# A nanobody against the strands and helices of a bacterial toxin

A phenylalanine sits on a strand of this bacterial toxin, offering an aromatic ring to whatever lands there. The same site includes a strand with an acidic side chain and a helical stretch bearing leucine and isoleucine. The binder was a 118-residue nanobody. All structures here were computed, and every effect on binding was estimated from those models rather than measured.

Target sequence: MYLAIKFSKSAFKHGITEADIRMAFDNVLYDERLDDSDGEEYINARFLLIGFDRNANLLEILYNIIDENTIKVFHAMKCRNIYLPRIKYKEN

Starting nanobody: QVQLVESGGGLVQPGGSLRLSCAASGFTFSSYNMNWYRQVPGQGLEWVTSILNNGAEGYADSVKGRFTVSRDNPKSTVSLQMNSLKPEDTGVYYCMASYPRRRYDYHWGQGTQVTVSS

Predicted starting complex, target first:
């Protein structure tokens, strides 16, 4: 998951920098496959990551897995409250 | 056994102040990021502030300038100073400890009630 990170232009539309996105991958609270189809291949599957940027802001990040060593981030912004229950109610 | 115990909640008038405290045990406190969340009636769970193990502090926009987070690693405590309180700050405040780079390694306290009302 963490060998190479690529970025679409859309990853930056909310003003989150590449450095802060990389920091969030190093300070992960939660990640999850956003699966709207059972049994679908991993190609273009969307994954949600919630993590901290360099200023301790909580970020939501969406990415695809491109291959076994590469992901592509296509969305990043300050984390919306709708995702927070996933952190509190997930079993450890 | 990991334990987080919040204290300092109560009833306060709008414009008032409260200081919350969270006492931690059962883990290496200085290695963890410390977080405050609140459960707001009718709104659900909301991130309030975090203080990372490297000292970085982050705040939700709704509390910036009014709330200050701090940690005391020797005493294994994190504190939240809440000033200029508003009715919308009413909720149950939870302390949460999270470990960097290890997803799902986080622990929640039981919560402390804050009520801001005339």
């Amino acid at each position: 998951m963490y060998l190479a990170i690529k970025f679409s232009k859309s990853a930056f539309k909310h003003g989150i920098t590449e450095a802060d996105i990389r920091m969030a991958f190093d300070n992960v609270l939660y990640d999850e496959r956003l699966d709207d189809s059972d049994g679908e291949e991993y190609i273009n599957a969307r994954f949600l990551l919630i993590g901290f940027d360099r200023n301790a802001n909580l970020l939501e990040i969406l990415y695809n897995i491109i291959d076994e060593n590469t992901i592509k981030v296509f969305h990043a912004m300050k984390c919306r409250n709708i995702y927070l229950p996933r952190i509190k109610y997930k079993e450890n | 056994q990991v334990q987080l115990v919040e204290s300092g909640g109560g009833l306060v008038q709008p414009g008032g102040s409260l200081r919350l405290s969270c006492a931690a045990s059962g883990f290496t406190f200085s290695s963890y990021n410390m977080n405050w969340y609140r459960q707001v009636p009718g709104q659900g769970l909301e991130w309030v502030t975090s203080i990372l193990n490297n000292g970085a502090e982050g705040y939700a926009d709704s509390v910036k300038g009014r709330f200050t987070v701090s940690r005391d690693n020797p005493k294994s405590t994190v504190s939240l100073q809440m000033n200029s309180l508003k009715p919308e700050d009413t909720g149950v405040y939870y302390c949460m400890a999270s470990y960097p780079r290890r997803r799902y390694d986080y622990h929640w306290g039981q919560g402390t009630q804050v009520t801001v009302s005339s």

Numbering runs sequentially along each chain, without an antibody scheme. In the starting model, S50 and L52 of the binder's second binding loop, CDR2, rested on that phenylalanine, target F52. CDR3 reached target D26, Y30, D31 and I87, while framework residues covered target L84 and K88. A script chose the substitutions, and each mutant was compared with the parent sequence, meaning the best design up to that point.

## CDR3 and the surface around target D26

The D105G form of the binder was predicted to grip the target less tightly, and was dropped. Neither residue made a lasting target contact at this CDR3 position, yet the framework shifted: binder Y37 and L45 left target L84 and binder E46 left target N81, while binder Y37 picked up target I87 and binder W47 took over at L84. Glycine may have loosened the loop, but the local contacts offered no explanation.

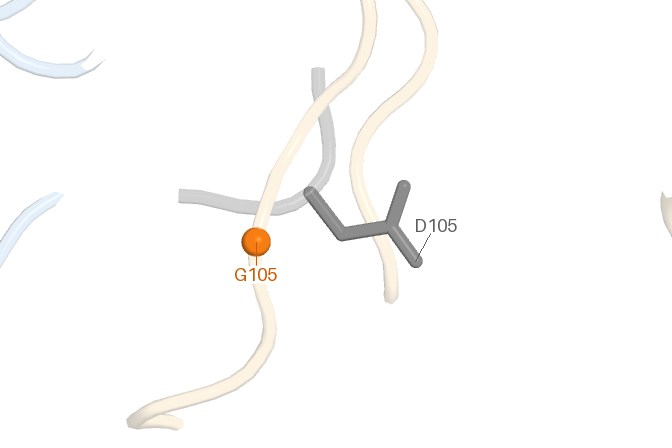
Binder substitution D105G, with the old side chain in gray and the new in orange; target residues, blue in close-ups, are too distant to be drawn here. These views use one predicted model apiece and draw its polar contacts as dashes; only those that persist from model to model count as bonds in the text.

The computed outcome of S98L was a large loss of binding. The CDR3 serine had only grazed target L29 and F52, and with leucine the nanobody could not be placed reliably. Those hydrophobic neighbors might seem to suit leucine, but there was probably too little room.

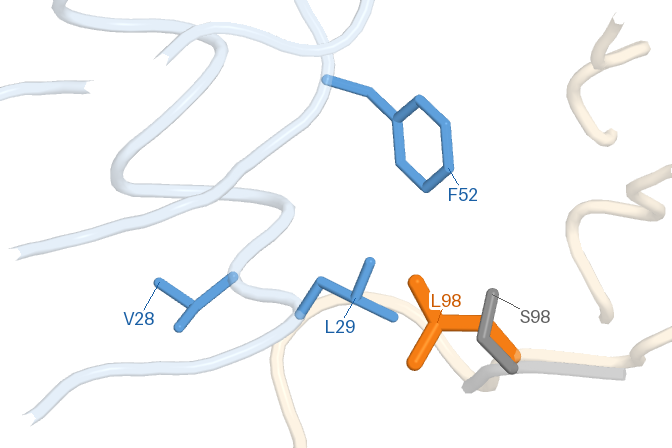
Binder S98L with target V28, L29 and F52.

Taken together, L52K and R101G appeared to strongly disfavor binding in the model, which settled on no trustworthy complex. Binder L52 had covered target F52 and A56, and binder R101 had formed a salt bridge with target D26. Putting a charge on a nonpolar patch was a plausible cause, although the substitutions were not separated.

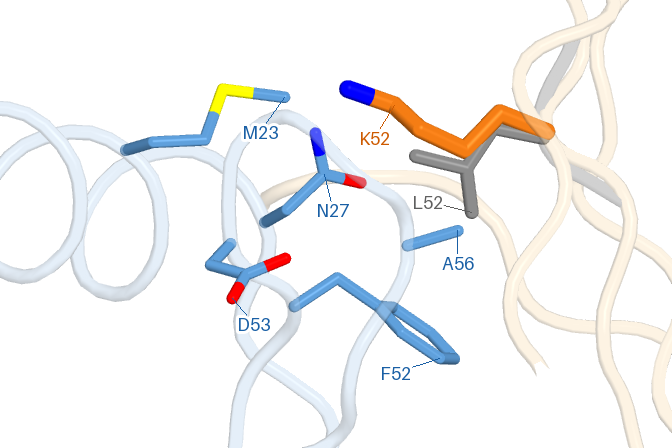
Binder L52K, laid onto the earlier design's pose, with target M23, N27, F52, D53 and A56.

The R101I mutant was set against the parent sequence, and its predicted binding was about the same. Isoleucine gave up the salt bridge but still leaned on target D26, and binder P100 gained a backbone hydrogen bond with target V28. The charge pair therefore seemed dispensable. The starting nanobody remained the parent sequence.

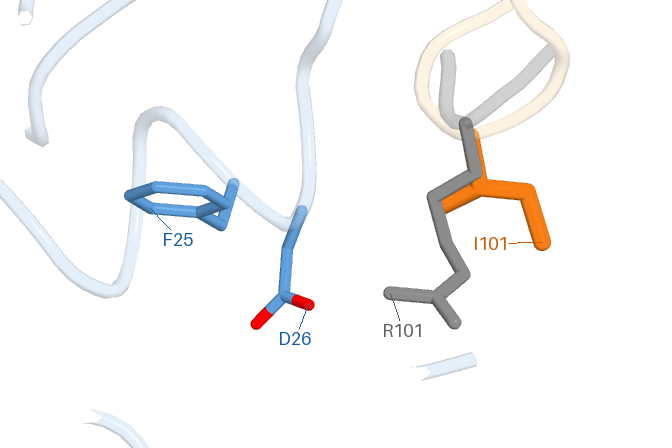
Binder R101I with target F25 and D26.

With P100G, the binder was expected to bind the target more strongly. Proline had only brushed target D26 and N27, whereas glycine formed a backbone-to-backbone hydrogen bond with target V28. Binder Y104 also reached target N92, while binder R101 let go of D26. Glycine allows backbone angles that proline's ring forbids, which may have let CDR3 settle against the target. P100G was carried forward.

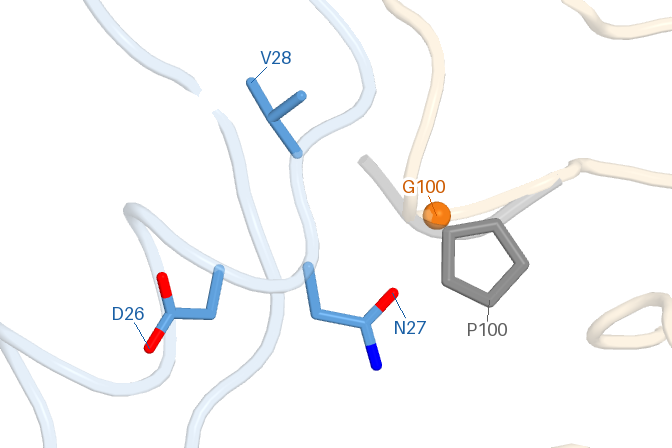
Binder P100G with target D26, N27 and V28.

## CDR3 along the target strand from L29 to D31

The mutant carrying S98G and Y106L was predicted to hold the target far less tightly, and was discarded. Binder Y106 had lain against target I87 and hydrogen-bonded to its backbone; leucine, lacking the hydroxyl, rested on target L29 instead. Glycine lost the light contacts of S98. Binder Y37 and L45 also left target L84, and binder R103 left target V28. Either substitution could have caused this wider disturbance.

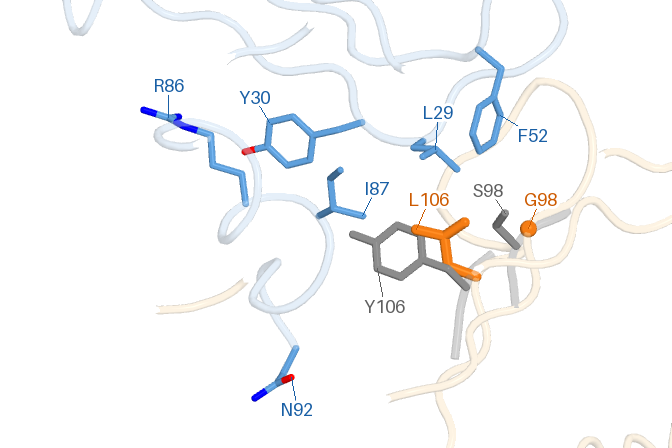
Binder Y106L and S98G with target L29, Y30, F52, R86, I87 and N92.

The modelled outcome of binder A56N with R103N was a large loss of binding, and neither was kept. Binder A56, in CDR2, had skimmed target R54 and A56, while binder R103 had lain across target V28 and formed a salt bridge with D31. No dependable arrangement emerged for the mutant. Asparagine has neither arginine's reach nor its charge, making R103N the likelier, though unproven, cause.

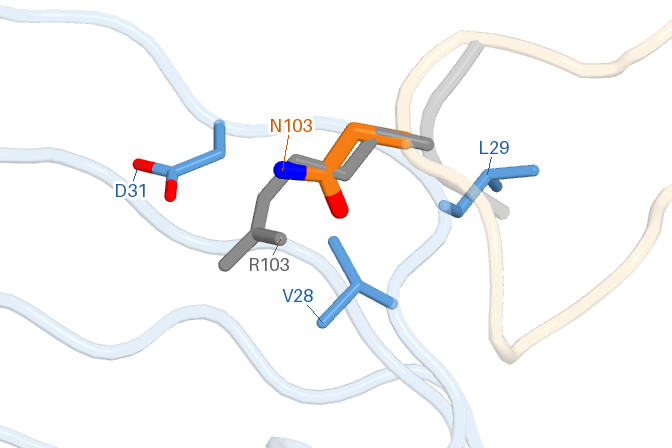
Binder R103N with target V28, L29 and D31.

## Around target F52 and the turn beyond it

Taken on its own, N35S appeared to favor binding in the prediction, and it joined the parent sequence. This CDR1 position made only glancing contact with target F52 before and after. The smaller serine may have fitted more easily near the ring, but the contacts did not explain the gain.

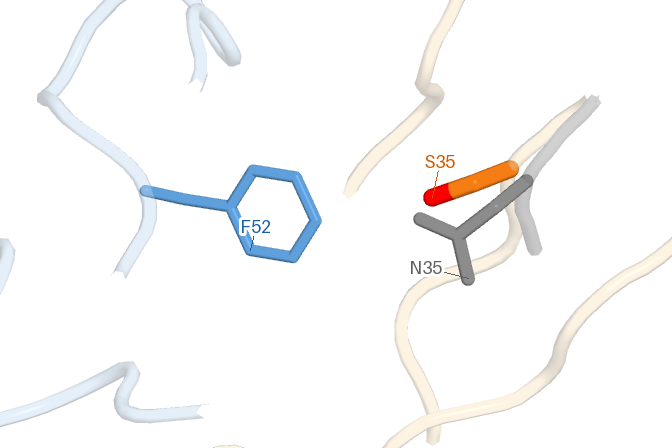
Binder N35S with target F52.

Set against this new parent sequence, the G58N mutant had far inferior predicted binding. The CDR2 glycine had sat lightly beside target N55, A56 and N57. Asparagine pressed on target A56 and hydrogen-bonded to its backbone and to N57, and binder A56 met target N55. However, binder W47, Y94 and Y104 lost their packing on target N57, K88 and N92, respectively. The new bonds seemingly came at the expense of the overall fit.

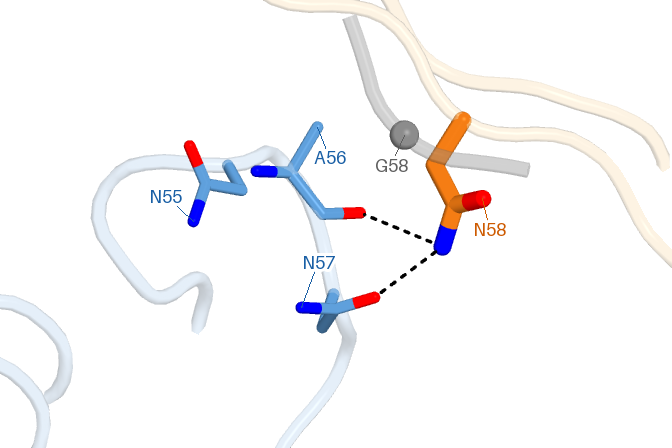
Binder G58N with target N55, A56 and N57.

With G58R instead, the binder was expected to bind far less strongly. The calculation found no convincing way to seat it. A long, charged side chain probably could not fit where glycine had approached the target's turn, and G58 stayed.

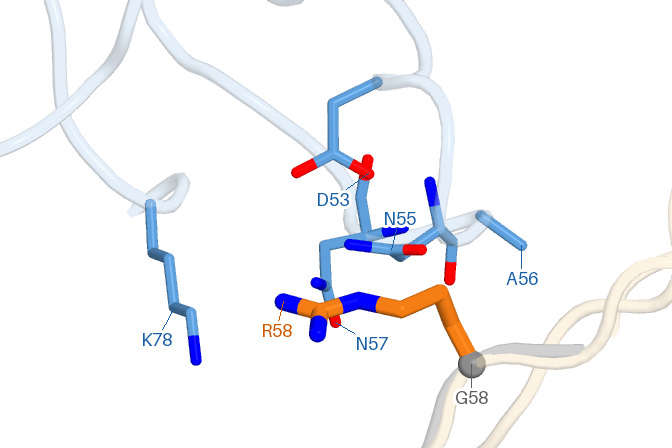
Binder G58R, laid onto the earlier design's pose, with target D53, N55, A56, N57 and K78.

## CDR2 and CDR3 across the target strands

The form combining L52F and G100K was predicted to grip the target less tightly, and was set aside. The binder's new phenylalanine covered target F52 and A56, as leucine had. Lysine leaned on target N27, but the backbone bond to target V28 disappeared, as did the contact between binder Y104 and target N92. Gains elsewhere, including a salt bridge from binder D61 to target K78, did not compensate. Losing the backbone bond may have mattered most, though neither substitution was tested alone.

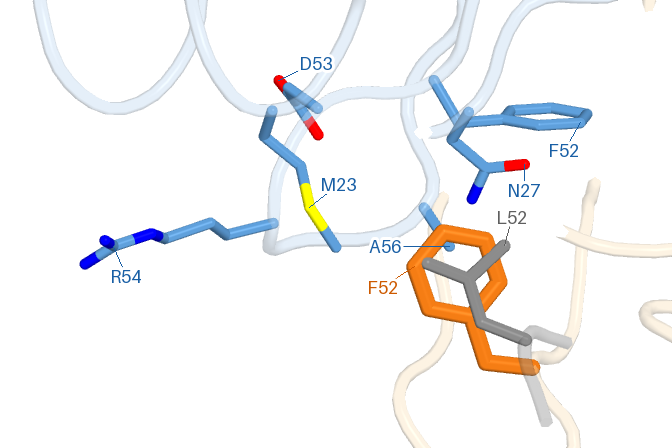
Binder L52F with target M23, N27, F52, D53, R54 and A56.

The computed outcome of Y99D with Y104R was a gain in binding, and both entered the parent sequence. At binder position 104, arginine preserved tyrosine's packing on target Y30 and its hydrogen bonds to the backbones of L29 and D31. It gave up target N92, but turned a hydrogen bond with the D31 side chain into a salt bridge, joining binder R103 at that acid. Binder position 99 stayed at the fringe of target V28. Charge pairing was the most visible explanation, but the credit belonged to the two substitutions jointly.

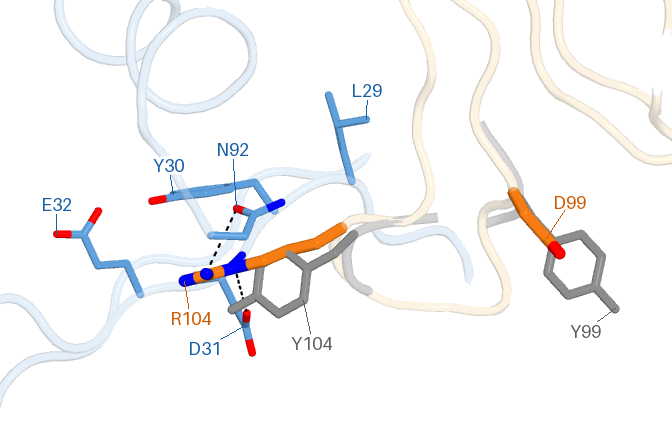
Binder Y104R and Y99D with target L29, Y30, D31, E32 and N92.

Taken as a pair, S35H and G58S appeared to weigh heavily against binding in the model. Histidine pressed on target F52, while serine met target A56 and hydrogen-bonded to N57. Meanwhile binder W47 lost target N57 and L58, and binder R104 lost its backbone bond with target L29. This echoed G58N, where local gains also came with a loss at W47, although the bulkier histidine may have contributed. Neither was retained.

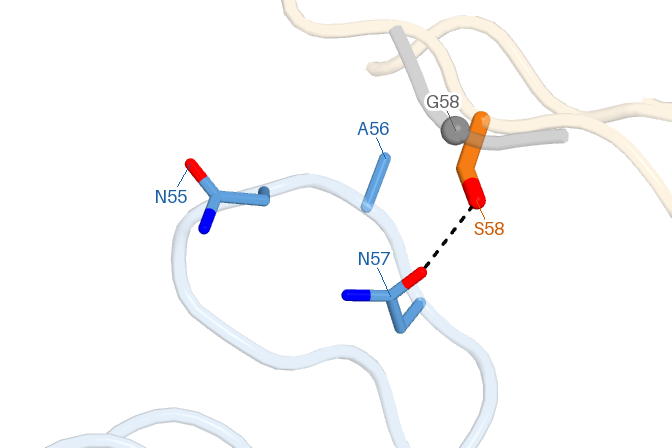
Binder G58S with target N55, A56 and N57.

When the G100W mutant was compared with the parent sequence, its predicted binding was far inferior. Tryptophan only skirted target D26, N27 and V28, and the backbone bond to V28 was gone, along with a hydrogen bond from binder Q39 to target Y89. As with proline and lysine, the result suggested that backbone freedom counted for more here than side-chain surface. Glycine stayed.

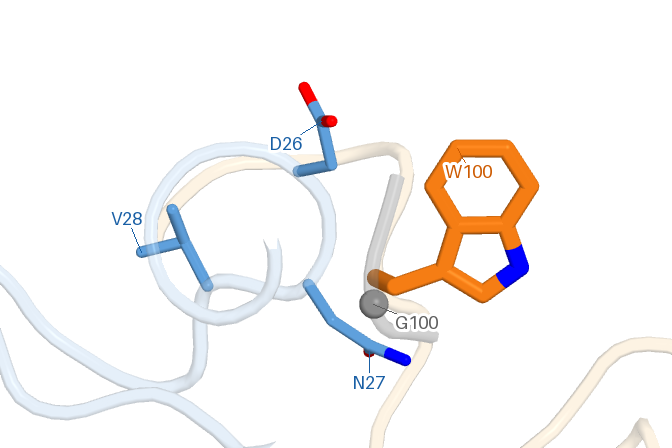
Binder G100W with target D26, N27 and V28.

## The CDR2 face over target F52

With L52W and Y59A, the binder was expected to bind much less strongly, and the pair was dropped. Binder L52 had fitted against target F52 and A56, while binder Y59 had scarcely reached target N57. The mutant's placement was too uncertain to read contacts from. Tryptophan may have overfilled the patch, or removing the tyrosine may have unsettled CDR2.

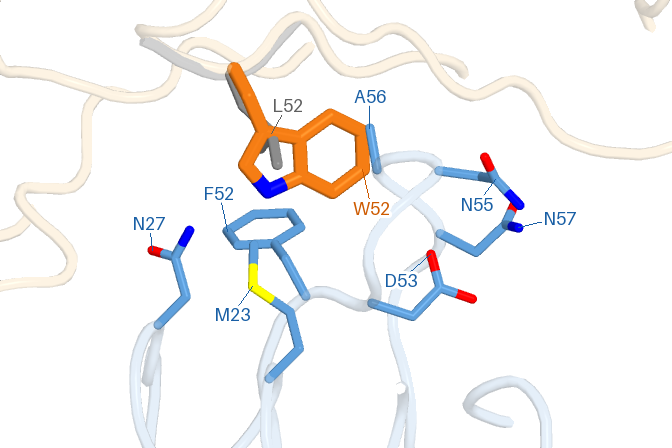
Binder L52W, laid onto the earlier design's pose, with target M23, N27, F52, D53, N55, A56 and N57.

The S50Q form was predicted to grip the target far less tightly, so serine remained. Glutamine kept the contact with target F52 and added a hydrogen bond to the backbone of target A56, but binder N33 lost its hydrogen bond to target N27. That exchange hardly accounted for so large a drop; the longer side chain may have wedged the surfaces apart.

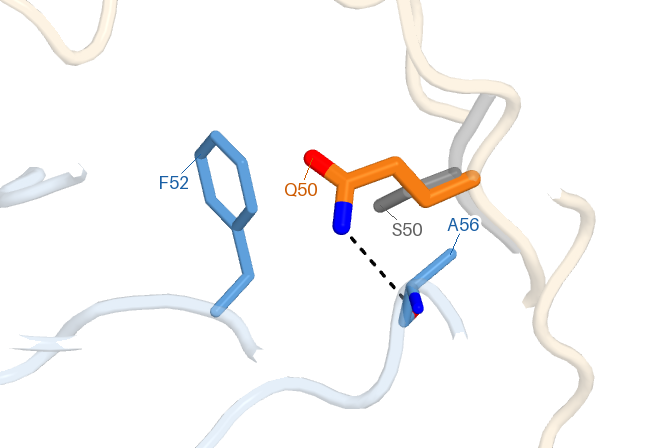
Binder S50Q with target F52 and A56.

The modelled outcome of S50F with S98I was a large loss of binding, leaving the parent sequence unchanged. Both serines had lain by target F52, and their bulky replacements yielded no credible complex. Crowding was a reasonable inference, consistent with S50Q and S98L.

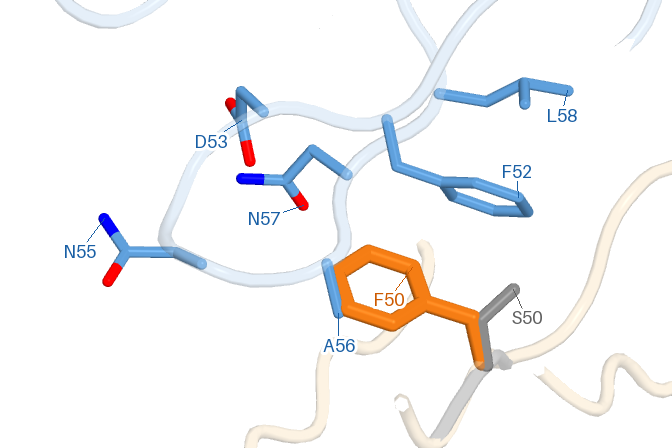
Binder S50F, laid onto the earlier design's pose, with target F52, D53, N55, A56, N57 and L58.

## The whole interface

The best design carried N35S, Y99D, P100G and Y104R. It was predicted to bind far better than the starting nanobody, with a confidently modelled interface.

Final sequence: QVQLVESGGGLVQPGGSLRLSCAASGFTFSSYNMSWYRQVPGQGLEWVTSILNNGAEGYADSVKGRFTVSRDNPKSTVSLQMNSLKPEDTGVYYCMASDGRRRRDYHWGQGTQVTVSS

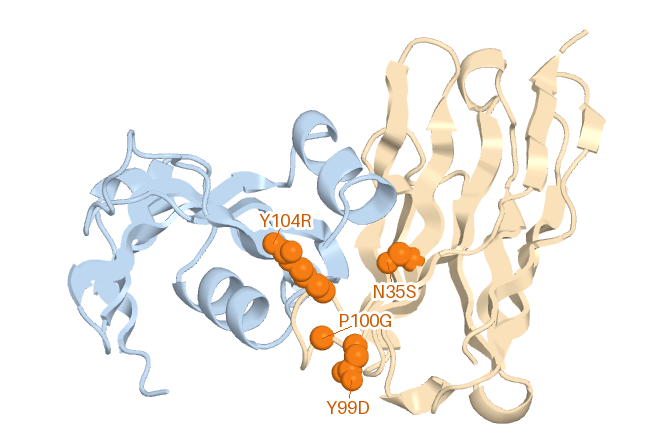
The final complex, with the target in pale blue, the binder in pale orange and the side chains that differ from the start as orange spheres.

Along target V28 to D31, the predictions favored a CDR3 that paired backbone to backbone and supplied positive charge. That meant glycine at binder position 100 and arginines at 103 and 104, the latter tested only alongside D99. The charge at binder position 101 appeared optional.

Over target F52, they favored leucine at binder position 52, small serines at 35, 50 and 98, and glycine at 58 beside the turn. Target L84, I87 and K88 were covered by the binder's aromatic and aliphatic Y37, L45, Y94, Y106 and W108, although of these only Y106 was varied.

The predictions argued against adding bulk around target F52 or replacing the binder's glycines at 58 and 100. They also favored keeping binder D105, despite its lack of a steady contact. Extra hydrogen bonds to the target's turn did not pay off when established contacts were lost elsewhere.